# Side-chain swaps in a nanobody against a gamma-glutamylcyclotransferase family protein

The target is a gamma-glutamylcyclotransferase family protein.

Target sequence: MTSDLLFVYGTLMRGFDHPMAKLLAGNADFLAEAQCRGRLYLVKHYPGLVRSDDAADIVHGELFRLRARDAMLDEFDMYEACGEGFPPPTEYVREMLPVRLADGSISEAWTYLYNWPVTDLPRIASGRFLEH

Starting nanobody, numbered sequentially rather than by an antibody scheme: QVQLQESGGGLVQAGGSLRLSCTTSGRTSSIFLSSWFRQAPGEEREFVGAITKVLKTTYYADSVKGRFTISRDNAKNTFYLQMNSLKTEDTAVYYCAAAPGGRHYPEPEKHEYWGQGTQVTVSS

The predicted pose of the binder on its target:
């Protein structure tokens, strides 16, 4: 019923020296590089993803399968300060998002979407946090 | 409400070790993140490290990585800071703190509950 796939696009990606990136790498299987329809913004040292219907708006990231799904999503929800127990509007919300893999296939994955206004944030026009 | 109480502070020589404890009581079901901060005179509170409730994921400030270890005993509602290879720069009042969560775990203002602090003094 609930997906065990997580799409990450920022400081949780492989190679980051960050505790949550290490948690993900140790408790999930990397499946593929992937992309989604969206816009990427620089919030601080970390990015925020918002949805877009524009075909030119692409965000690049990584797709993982979580092993202990519920415990891992609870940990990431607590790190992102979202979900049950956090008063809205939270900075991030966790939603299902279609992501495209290199073979053209589409998977539905959990994604942490930025939920505050982005009007004053710099856009990462490349859609790639590592190239910003 | 949640109450936190530190213990185990004291005087120790440089190169030595000390273990701090923080006992948690009250409505602990709302607490996901348990943290240590420290404050030297005239300085702002500085993040030392934290541990999560379920997966026991640990986070450390760069200044203490490799020297300090955080652990927890959920049956005793207690978490610990083991401080090894202590330096005079580690001299501070150490505070335990708790939060429901947050990506901003190094920020003191994101923690709702605080202990009263315990003095650690590292002599040369």
């Amino acid at each position: 019923m609930t997906s065990d796939l997580l799409f990450v696009y920022g400081t949780l990606m492989r190679g980051f020296d960050h505790p949550m990136a290490k948690l993900l790498a140790g408790n999930a299987d990397f499946l593929a590089e992937a992309q989604c329809r969206g816009r990427l913004y620089l919030v601080k040292h970390y990015p925020g993803l918002v949805r877009s219907d524009d075909a030119a708006d692409i965000v690049h990231g990584e797709l993982f399968r979580l092993r202990a799904r519920d415990a891992m999503l609870d940990e990431f929800d607590m790190y992102e300060a979202c979900g049950e127990g956090f008063p809205p509007p939270t900075e991030y919300v966790r939603e299902m998002l279609p992501v495209r893999l290199a073979d053209g296939s589409i998977s539905e994955a959990w994604t942490y979407l930025y939920n505050w206004p982005v009007t004053d944030l710099p856009r990462i026009a490349s859609g790639r946090f590592l190239e910003h | 409400q949640v109450q936190l109480q530190e213990s185990g502070g004291g005087l120790v020589q440089a190169g030595g070790s000390l273990r701090l404890s923080c006992t948690t009581s009250g409505r602990t079901s709302s607490i996901f993140l348990s943290s240590w901060f420290r404050q030297a005179p005239g300085e702002e509170r500085e993040f030392v490290g934290a541990i999560t409730k379920v997966l026991k994921t640990t986070y450390y400030a760069d200044s203490v990585k490799g020297r300090f270890t955080i652990s927890r005993d959920n049956a005793k509602n207690t978490f610990y800071l083991q401080m090894n290879s202590l330096k005079t720069e580690d001299t501070a009042v150490y505070y335990c703190a708790a939060a429901p969560g947050g990506r901003h775990y190094p920020e003191p203002e994101k923690h709702e509950y605080w202990g009263q602090g315990t003095q650690v003094t590292v002599s040369s």

Every structure and binding outcome described here comes from computation, not from measurement.

## Step 1: G101→R

G101→R seems to diminish predicted affinity. In the starting design, which is the first baseline, G101 lies in the binder's CDR3 loop and only grazes the target's M78 and F86. With arginine there, the binder cannot be placed on the target with confidence. A long, charged side chain may be a poor match for these nonpolar neighbours, or the loop may need glycine's flexibility. The baseline keeps G101.

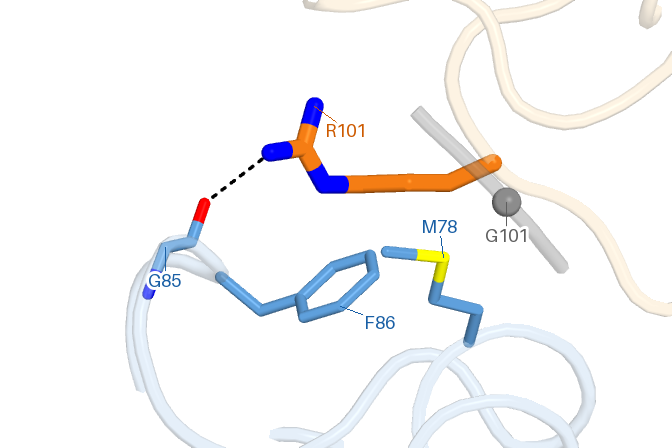
G101→R near target M78, G85 and F86, with the old side chain in gray, the new one in orange and target residues in blue. In every panel, a dashed line is a polar contact in that particular model; the text counts only contacts that most of the models share.

## Step 2: G102→M

Our model suggests that G102→M hinders recognition of the target. G102, the next residue of CDR3, forms a hydrogen bond from its backbone to the backbone of target M78. The methionine variant has no reliable bound arrangement. Such a bond brings two main chains close together, which probably leaves little room for a side chain. The swap is dropped.

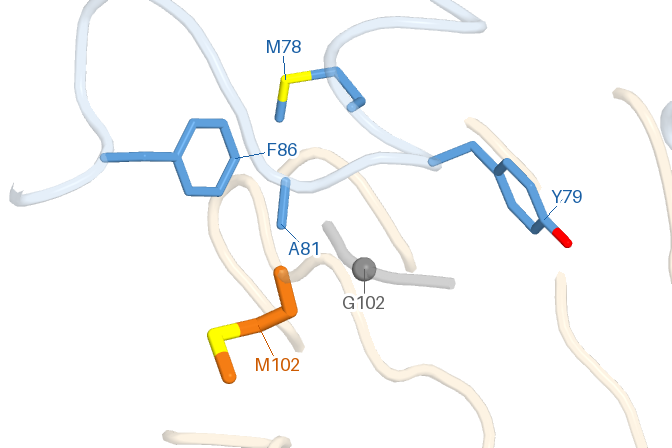
G102→M, laid onto the baseline's pose, with target M78, Y79, A81 and F86.

## Step 3: G102→T

With G102→T, the binder is expected to bind the target less avidly. Threonine is shorter than methionine, yet it too yields no dependable complex in which to find the backbone bond to target M78. It branches at the β-carbon, right beside the main chain, and may restrict the shapes the loop can take. Glycine stays.

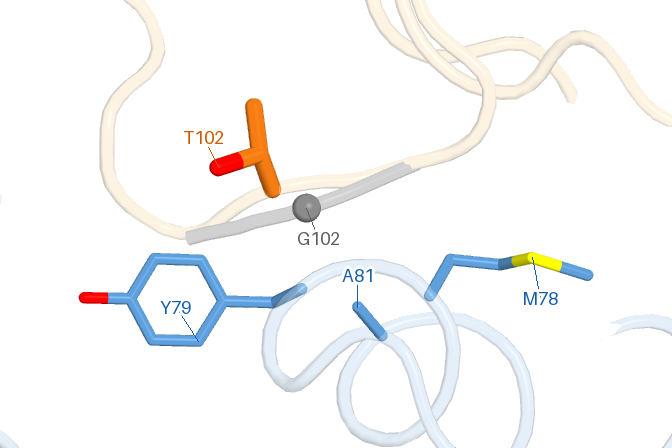
G102→T beside target M78, Y79 and A81.

## Step 4: T52→H

For T52→H, the predicted consequence for complex formation is a loss. T52, in the binder's CDR2, rests against target E75 and forms a hydrogen bond with it. After the swap, the binder's position is uncertain. Histidine can also donate a hydrogen bond, but its ring is bulkier and presumably cannot reproduce the geometry of threonine's hydroxyl. The baseline is unchanged.

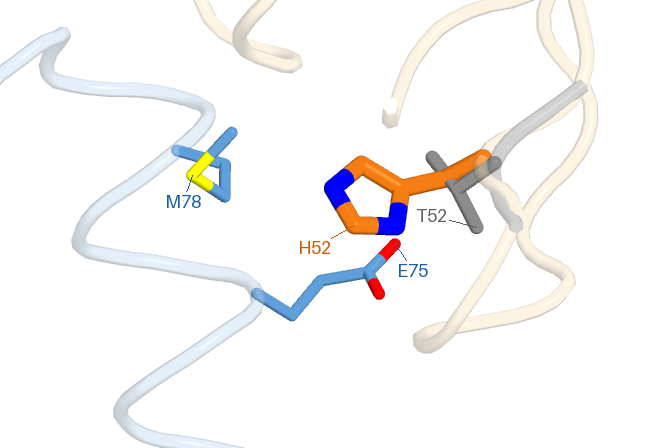
T52→H, laid onto the baseline's pose, with target E75 and M78.

## Step 5: H104→F

H104→F is worth a look, because it hardly moves predicted binding. H104 in CDR3 lies against target Y46, whereas phenylalanine makes no consistent contact with the target. Losing that contact at so little cost suggests that it contributes only modestly. With no advantage to the swap, the baseline retains histidine.

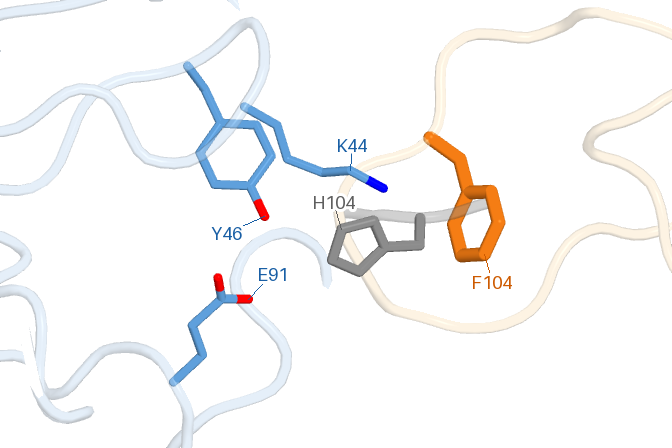
H104→F with target K44, Y46 and E91.

## Step 6: G102→Y

G102→Y appears to lower the modelled affinity. Where glycine allows a main-chain hydrogen bond with target M78, tyrosine leaves the complex poorly defined. An aromatic ring might seem a good partner for the target's M78 and Y79, but it probably has no space this close to their backbone. The swap is not kept.

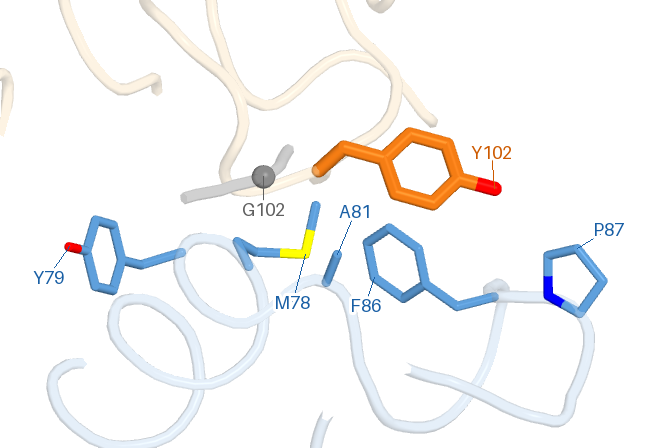
G102→Y, laid onto the baseline's pose, with target M78, Y79, A81, F86 and P87.

## Step 7: T57→V

Our model suggests that T57→V enhances recognition of the target. T57 in CDR2 hydrogen-bonds to target E75. Valine gives up that bond and instead sits against P19 and L23, on a target helix.

The two side chains have nearly the same shape, with a methyl group standing in for the hydroxyl, so the comparison is mainly one of polarity. Covering this nonpolar patch is apparently worth more than the hydrogen bond, perhaps because target E75 still has the binder's T52 as a partner. The V57 variant becomes the baseline.

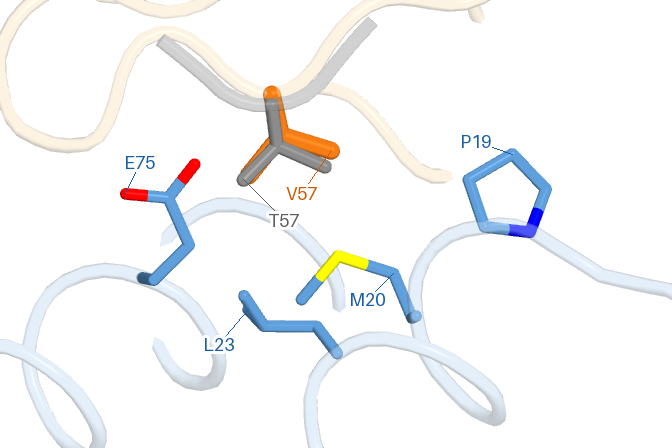
T57→V among target P19, M20, L23 and E75.

## Step 8: G102→M

With G102→M, now made alongside V57, the binder is predicted to bind far less avidly than the baseline. As before, a design with a backbone bond to target M78 gives way to one with no trustworthy placement. The new packing in CDR2 evidently does not compensate for methionine in CDR3, and the swap is discarded.

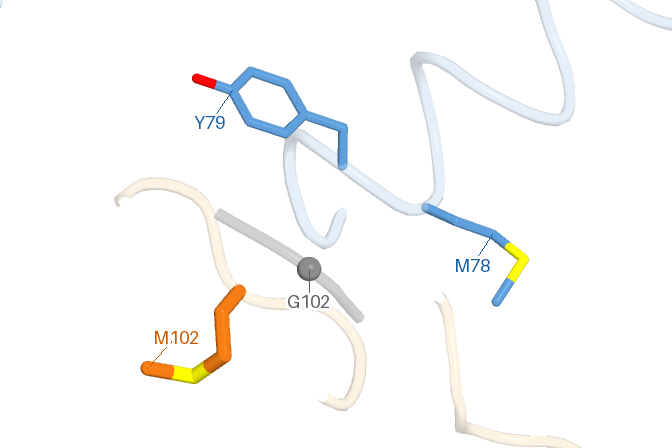
G102→M beside target M78 and Y79.

## Step 9: G102→I

For G102→I, the computed effect on complex formation is a large loss. The variant finds no convincing position on the target. Isoleucine combines threonine's β-branching with roughly methionine's bulk, and either feature could keep the binder's main chain from reaching that of target M78. The baseline keeps glycine.

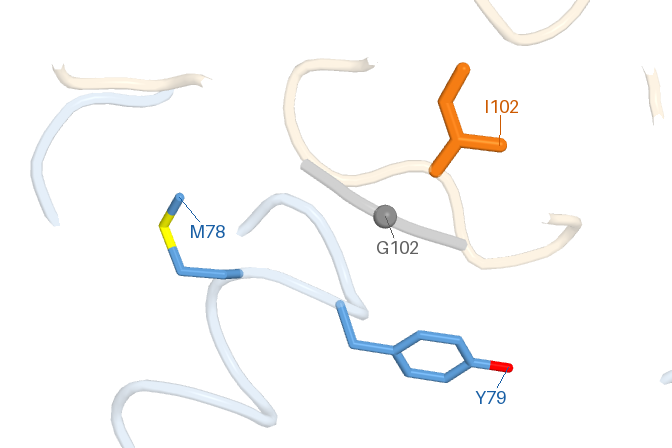
G102→I beside target M78 and Y79.

## Step 10: G101→L

G101→L deserves a look, because it severely impairs predicted binding. Glycine's faint contact with target M78 and F86 might look like an opening for a hydrophobic side chain, but leucine produces no well-defined complex. Since arginine also fares poorly here, charge alone is an unlikely explanation, while crowding or lost backbone freedom would fit both. G101 remains.

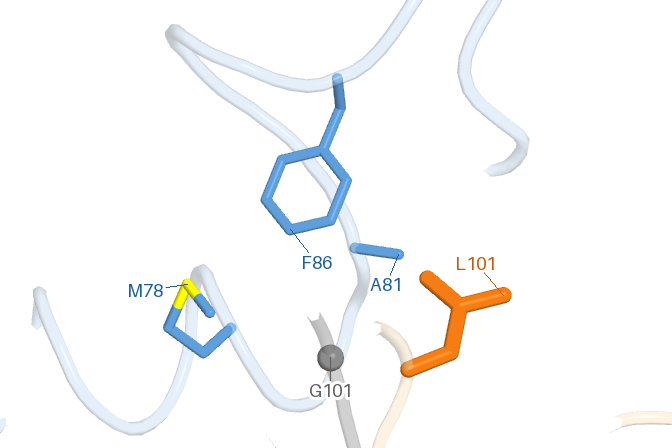
G101→L near target M78, A81 and F86.

## Step 11: T52→R

T52→R seems to diminish predicted affinity sharply. In principle, arginine could replace threonine's hydrogen bond to target E75 with a salt bridge, but no reliable complex emerges. Threonine already reaches the glutamate, so a much longer side chain probably overshoots it or crowds the interface. The swap is dropped.

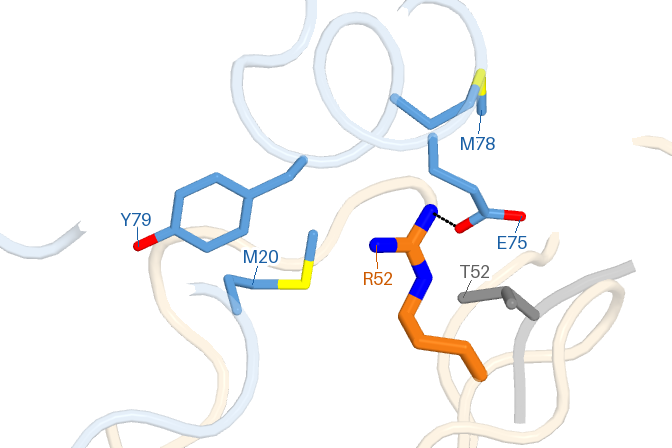
T52→R with target M20, E75, M78 and Y79.

## Step 12: L55→N

Our model suggests that L55→N greatly hinders recognition of the target. L55 in CDR2 nestles against the target's helical residues L23, A71 and E75. With asparagine, the binding geometry becomes uncertain. Asparagine is not much smaller than leucine, so the likelier problem is its polar amide, which is costly to take out of water and place against nonpolar groups. The swap is not carried forward.

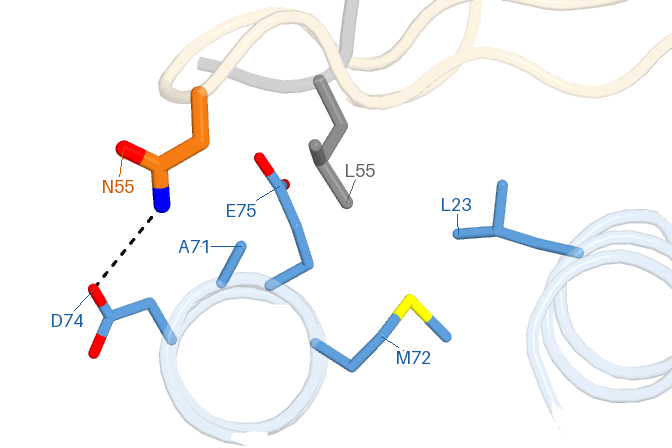
L55→N among target L23, A71, M72, D74 and E75.

## Step 13: P100→W

With P100→W, the binder may well bind less avidly, according to the prediction. P100 in CDR3 only brushes target M78 and F86, whereas tryptophan lies against target F86 and P87.

The effects extend beyond the swap. The binder's L55 gains a backbone hydrogen bond to target E75 but loses contact with target A71, and the binder's G102 loses its main-chain bond to target M78. A plausible reading is that adding the large ring, or removing proline's rigidity, shifts the binder and costs more than the new packing returns. Proline stays.

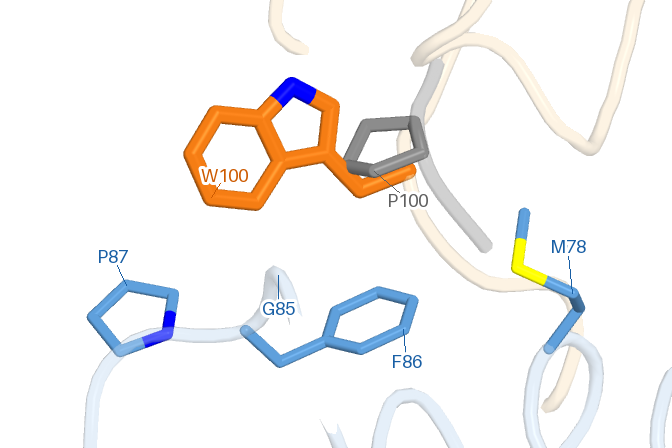
P100→W with target M78, G85, F86 and P87.

## Step 14: Y59→R

For Y59→R, the modelled consequence for complex formation is a heavy loss. Y59 in CDR2 covers target P19 and M20, and the arginine variant cannot be positioned with any assurance. Proline and methionine both pair well with aromatic rings, so a flexible, charged side chain is probably a poor substitute. The baseline retains Y59.

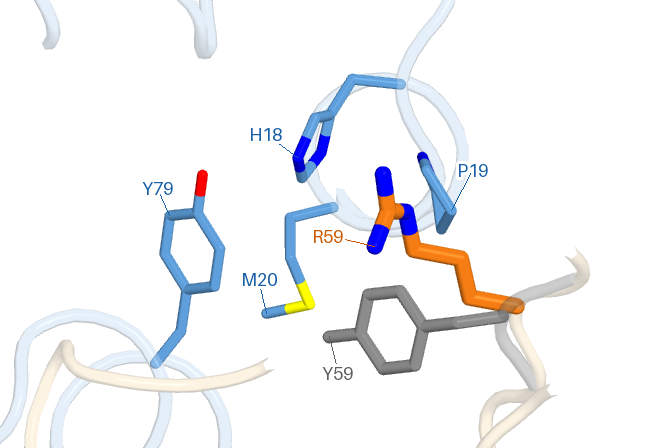
Y59→R, laid onto the baseline's pose, with target H18, P19, M20 and Y79.

## Step 15: G102→V

G102→V merits attention, because it strongly impairs computed binding. Even this compact side chain leaves no credible complex in place of the one with glycine bonded to target M78. Methionine, threonine, tyrosine, isoleucine and valine differ widely, yet all fall short. The simplest inference is that the position needs glycine's minimal size or its unusual backbone freedom, and the baseline keeps it.

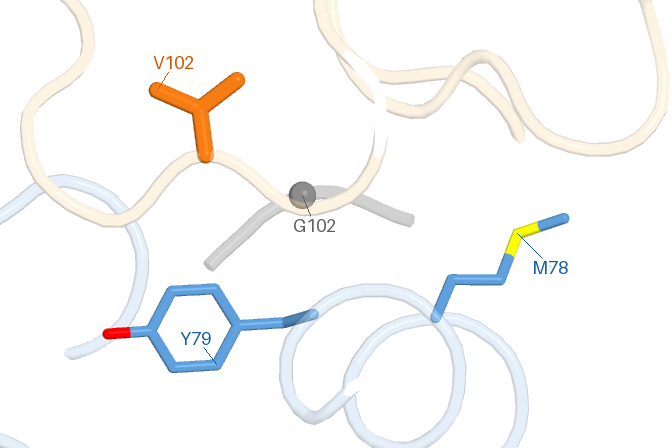
G102→V beside target M78 and Y79.

## Step 16: T52→Y

T52→Y appears to reduce predicted affinity by a wide margin. Tyrosine has a hydroxyl, like the threonine that bonds to target E75, but carries it at the far end of a ring, and the variant has no settled placement. Histidine, arginine and tyrosine are all larger than threonine, which points to a size limit. T52 is retained.

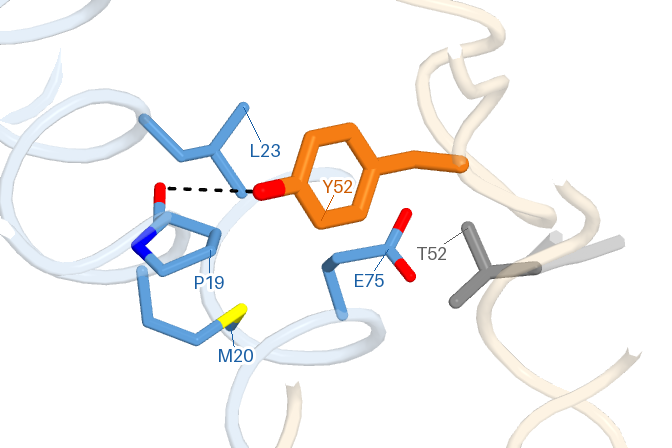
T52→Y with target P19, M20, L23 and E75.

## Step 17: L55→Y

Our model suggests that L55→Y improves recognition of the target. Tyrosine preserves leucine's contacts with target L23, A71 and E75 and also reaches target M72. Nearby, the binder's V57 picks up contact with target M20.

Taken with the asparagine result, this suggests that position 55 rewards a broad hydrophobic surface and has room for a ring. Y55 joins V57 in the baseline.

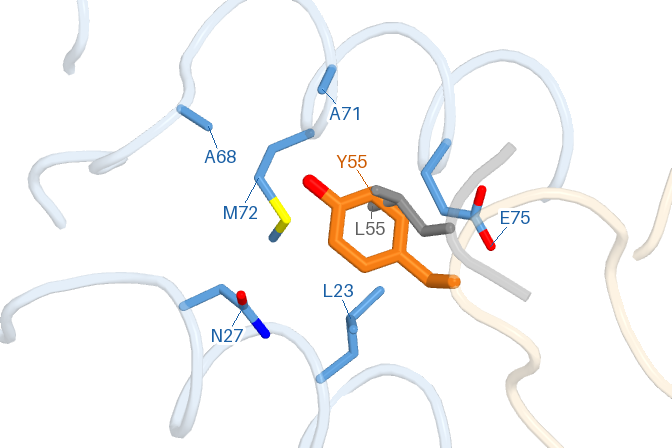
L55→Y among target L23, N27, A68, A71, M72 and E75.

## Step 18: F32→Y

With F32→Y, the binder is expected to bind the target more avidly. In the baseline, F32 of CDR1 lies against target E75, M78 and Y79. Tyrosine keeps this packing and adds a hydrogen bond to E75. The side chains differ only by a hydroxyl, so the gain likely comes from giving the glutamate another donor while the ring continues to do its job. Y32 is carried forward.

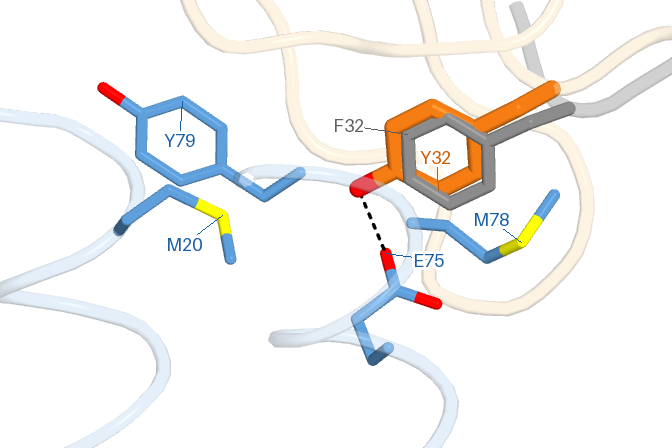
F32→Y with target M20, E75, M78 and Y79.

## The resulting design

The best design of the series is F32→Y + L55→Y + T57→V. It is predicted to bind far better than the starting nanobody, and its interface is modelled with confidence.

Final sequence: QVQLQESGGGLVQAGGSLRLSCTTSGRTSSIYLSSWFRQAPGEEREFVGAITKVYKVTYYADSVKGRFTISRDNAKNTFYLQMNSLKTEDTAVYYCAAAPGGRHYPEPEKHEYWGQGTQVTVSS

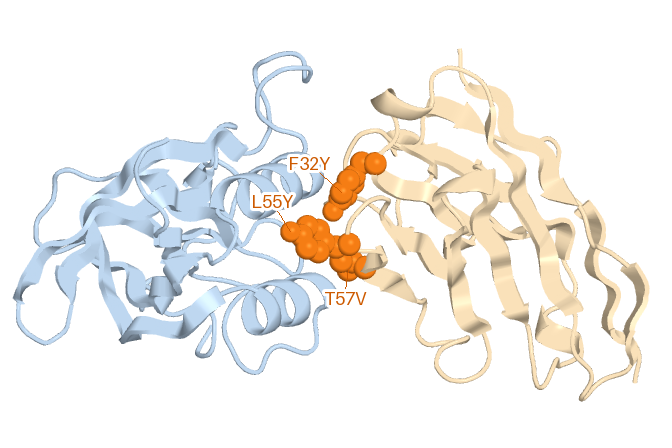
The whole final complex, with the target in pale blue, the binder in pale orange and the binder's changed side chains, Y32, Y55 and V57, as orange spheres.

## What this target wants from a binder

Over the target's helices, the predictions favor hydrophobic and aromatic side chains from CDR2. In the final model, the binder's Y55 covers target L23, M72 and E75, its V57 covers target P19, M20 and L23, and its Y59 rests on target P19. For hydrogen bonds to target E75, they favor the compact threonine at binder position 52 and a tyrosine at 32, whose ring also meets target M78 and Y79.

In CDR3, they favor keeping P100, which contacts target F86, and glycine at both 101 and 102. The backbone of G102 bonds to those of target M78 and Y79. The binder's R103 adds a backbone bond to target Y79, a salt bridge to target E80 and packing that includes target Y46 and Y92, while the binder's E107 pairs with target K44. Neither R103 nor E107 is varied, so their importance is inferred from contacts alone. The binder's H104 touches target Y46 and bonds to target E91, although phenylalanine serves about as well in the starting design.

The predictions argue against adding side chains at binder positions 101 and 102, enlarging 52 or placing tryptophan at 100. They also disfavor trading the nonpolar surface at 55, 57 or 59 for a small polar or a charged side chain. The swaps they favor leave CDR3 intact and refine the packing and hydrogen bonding of CDR1 and CDR2.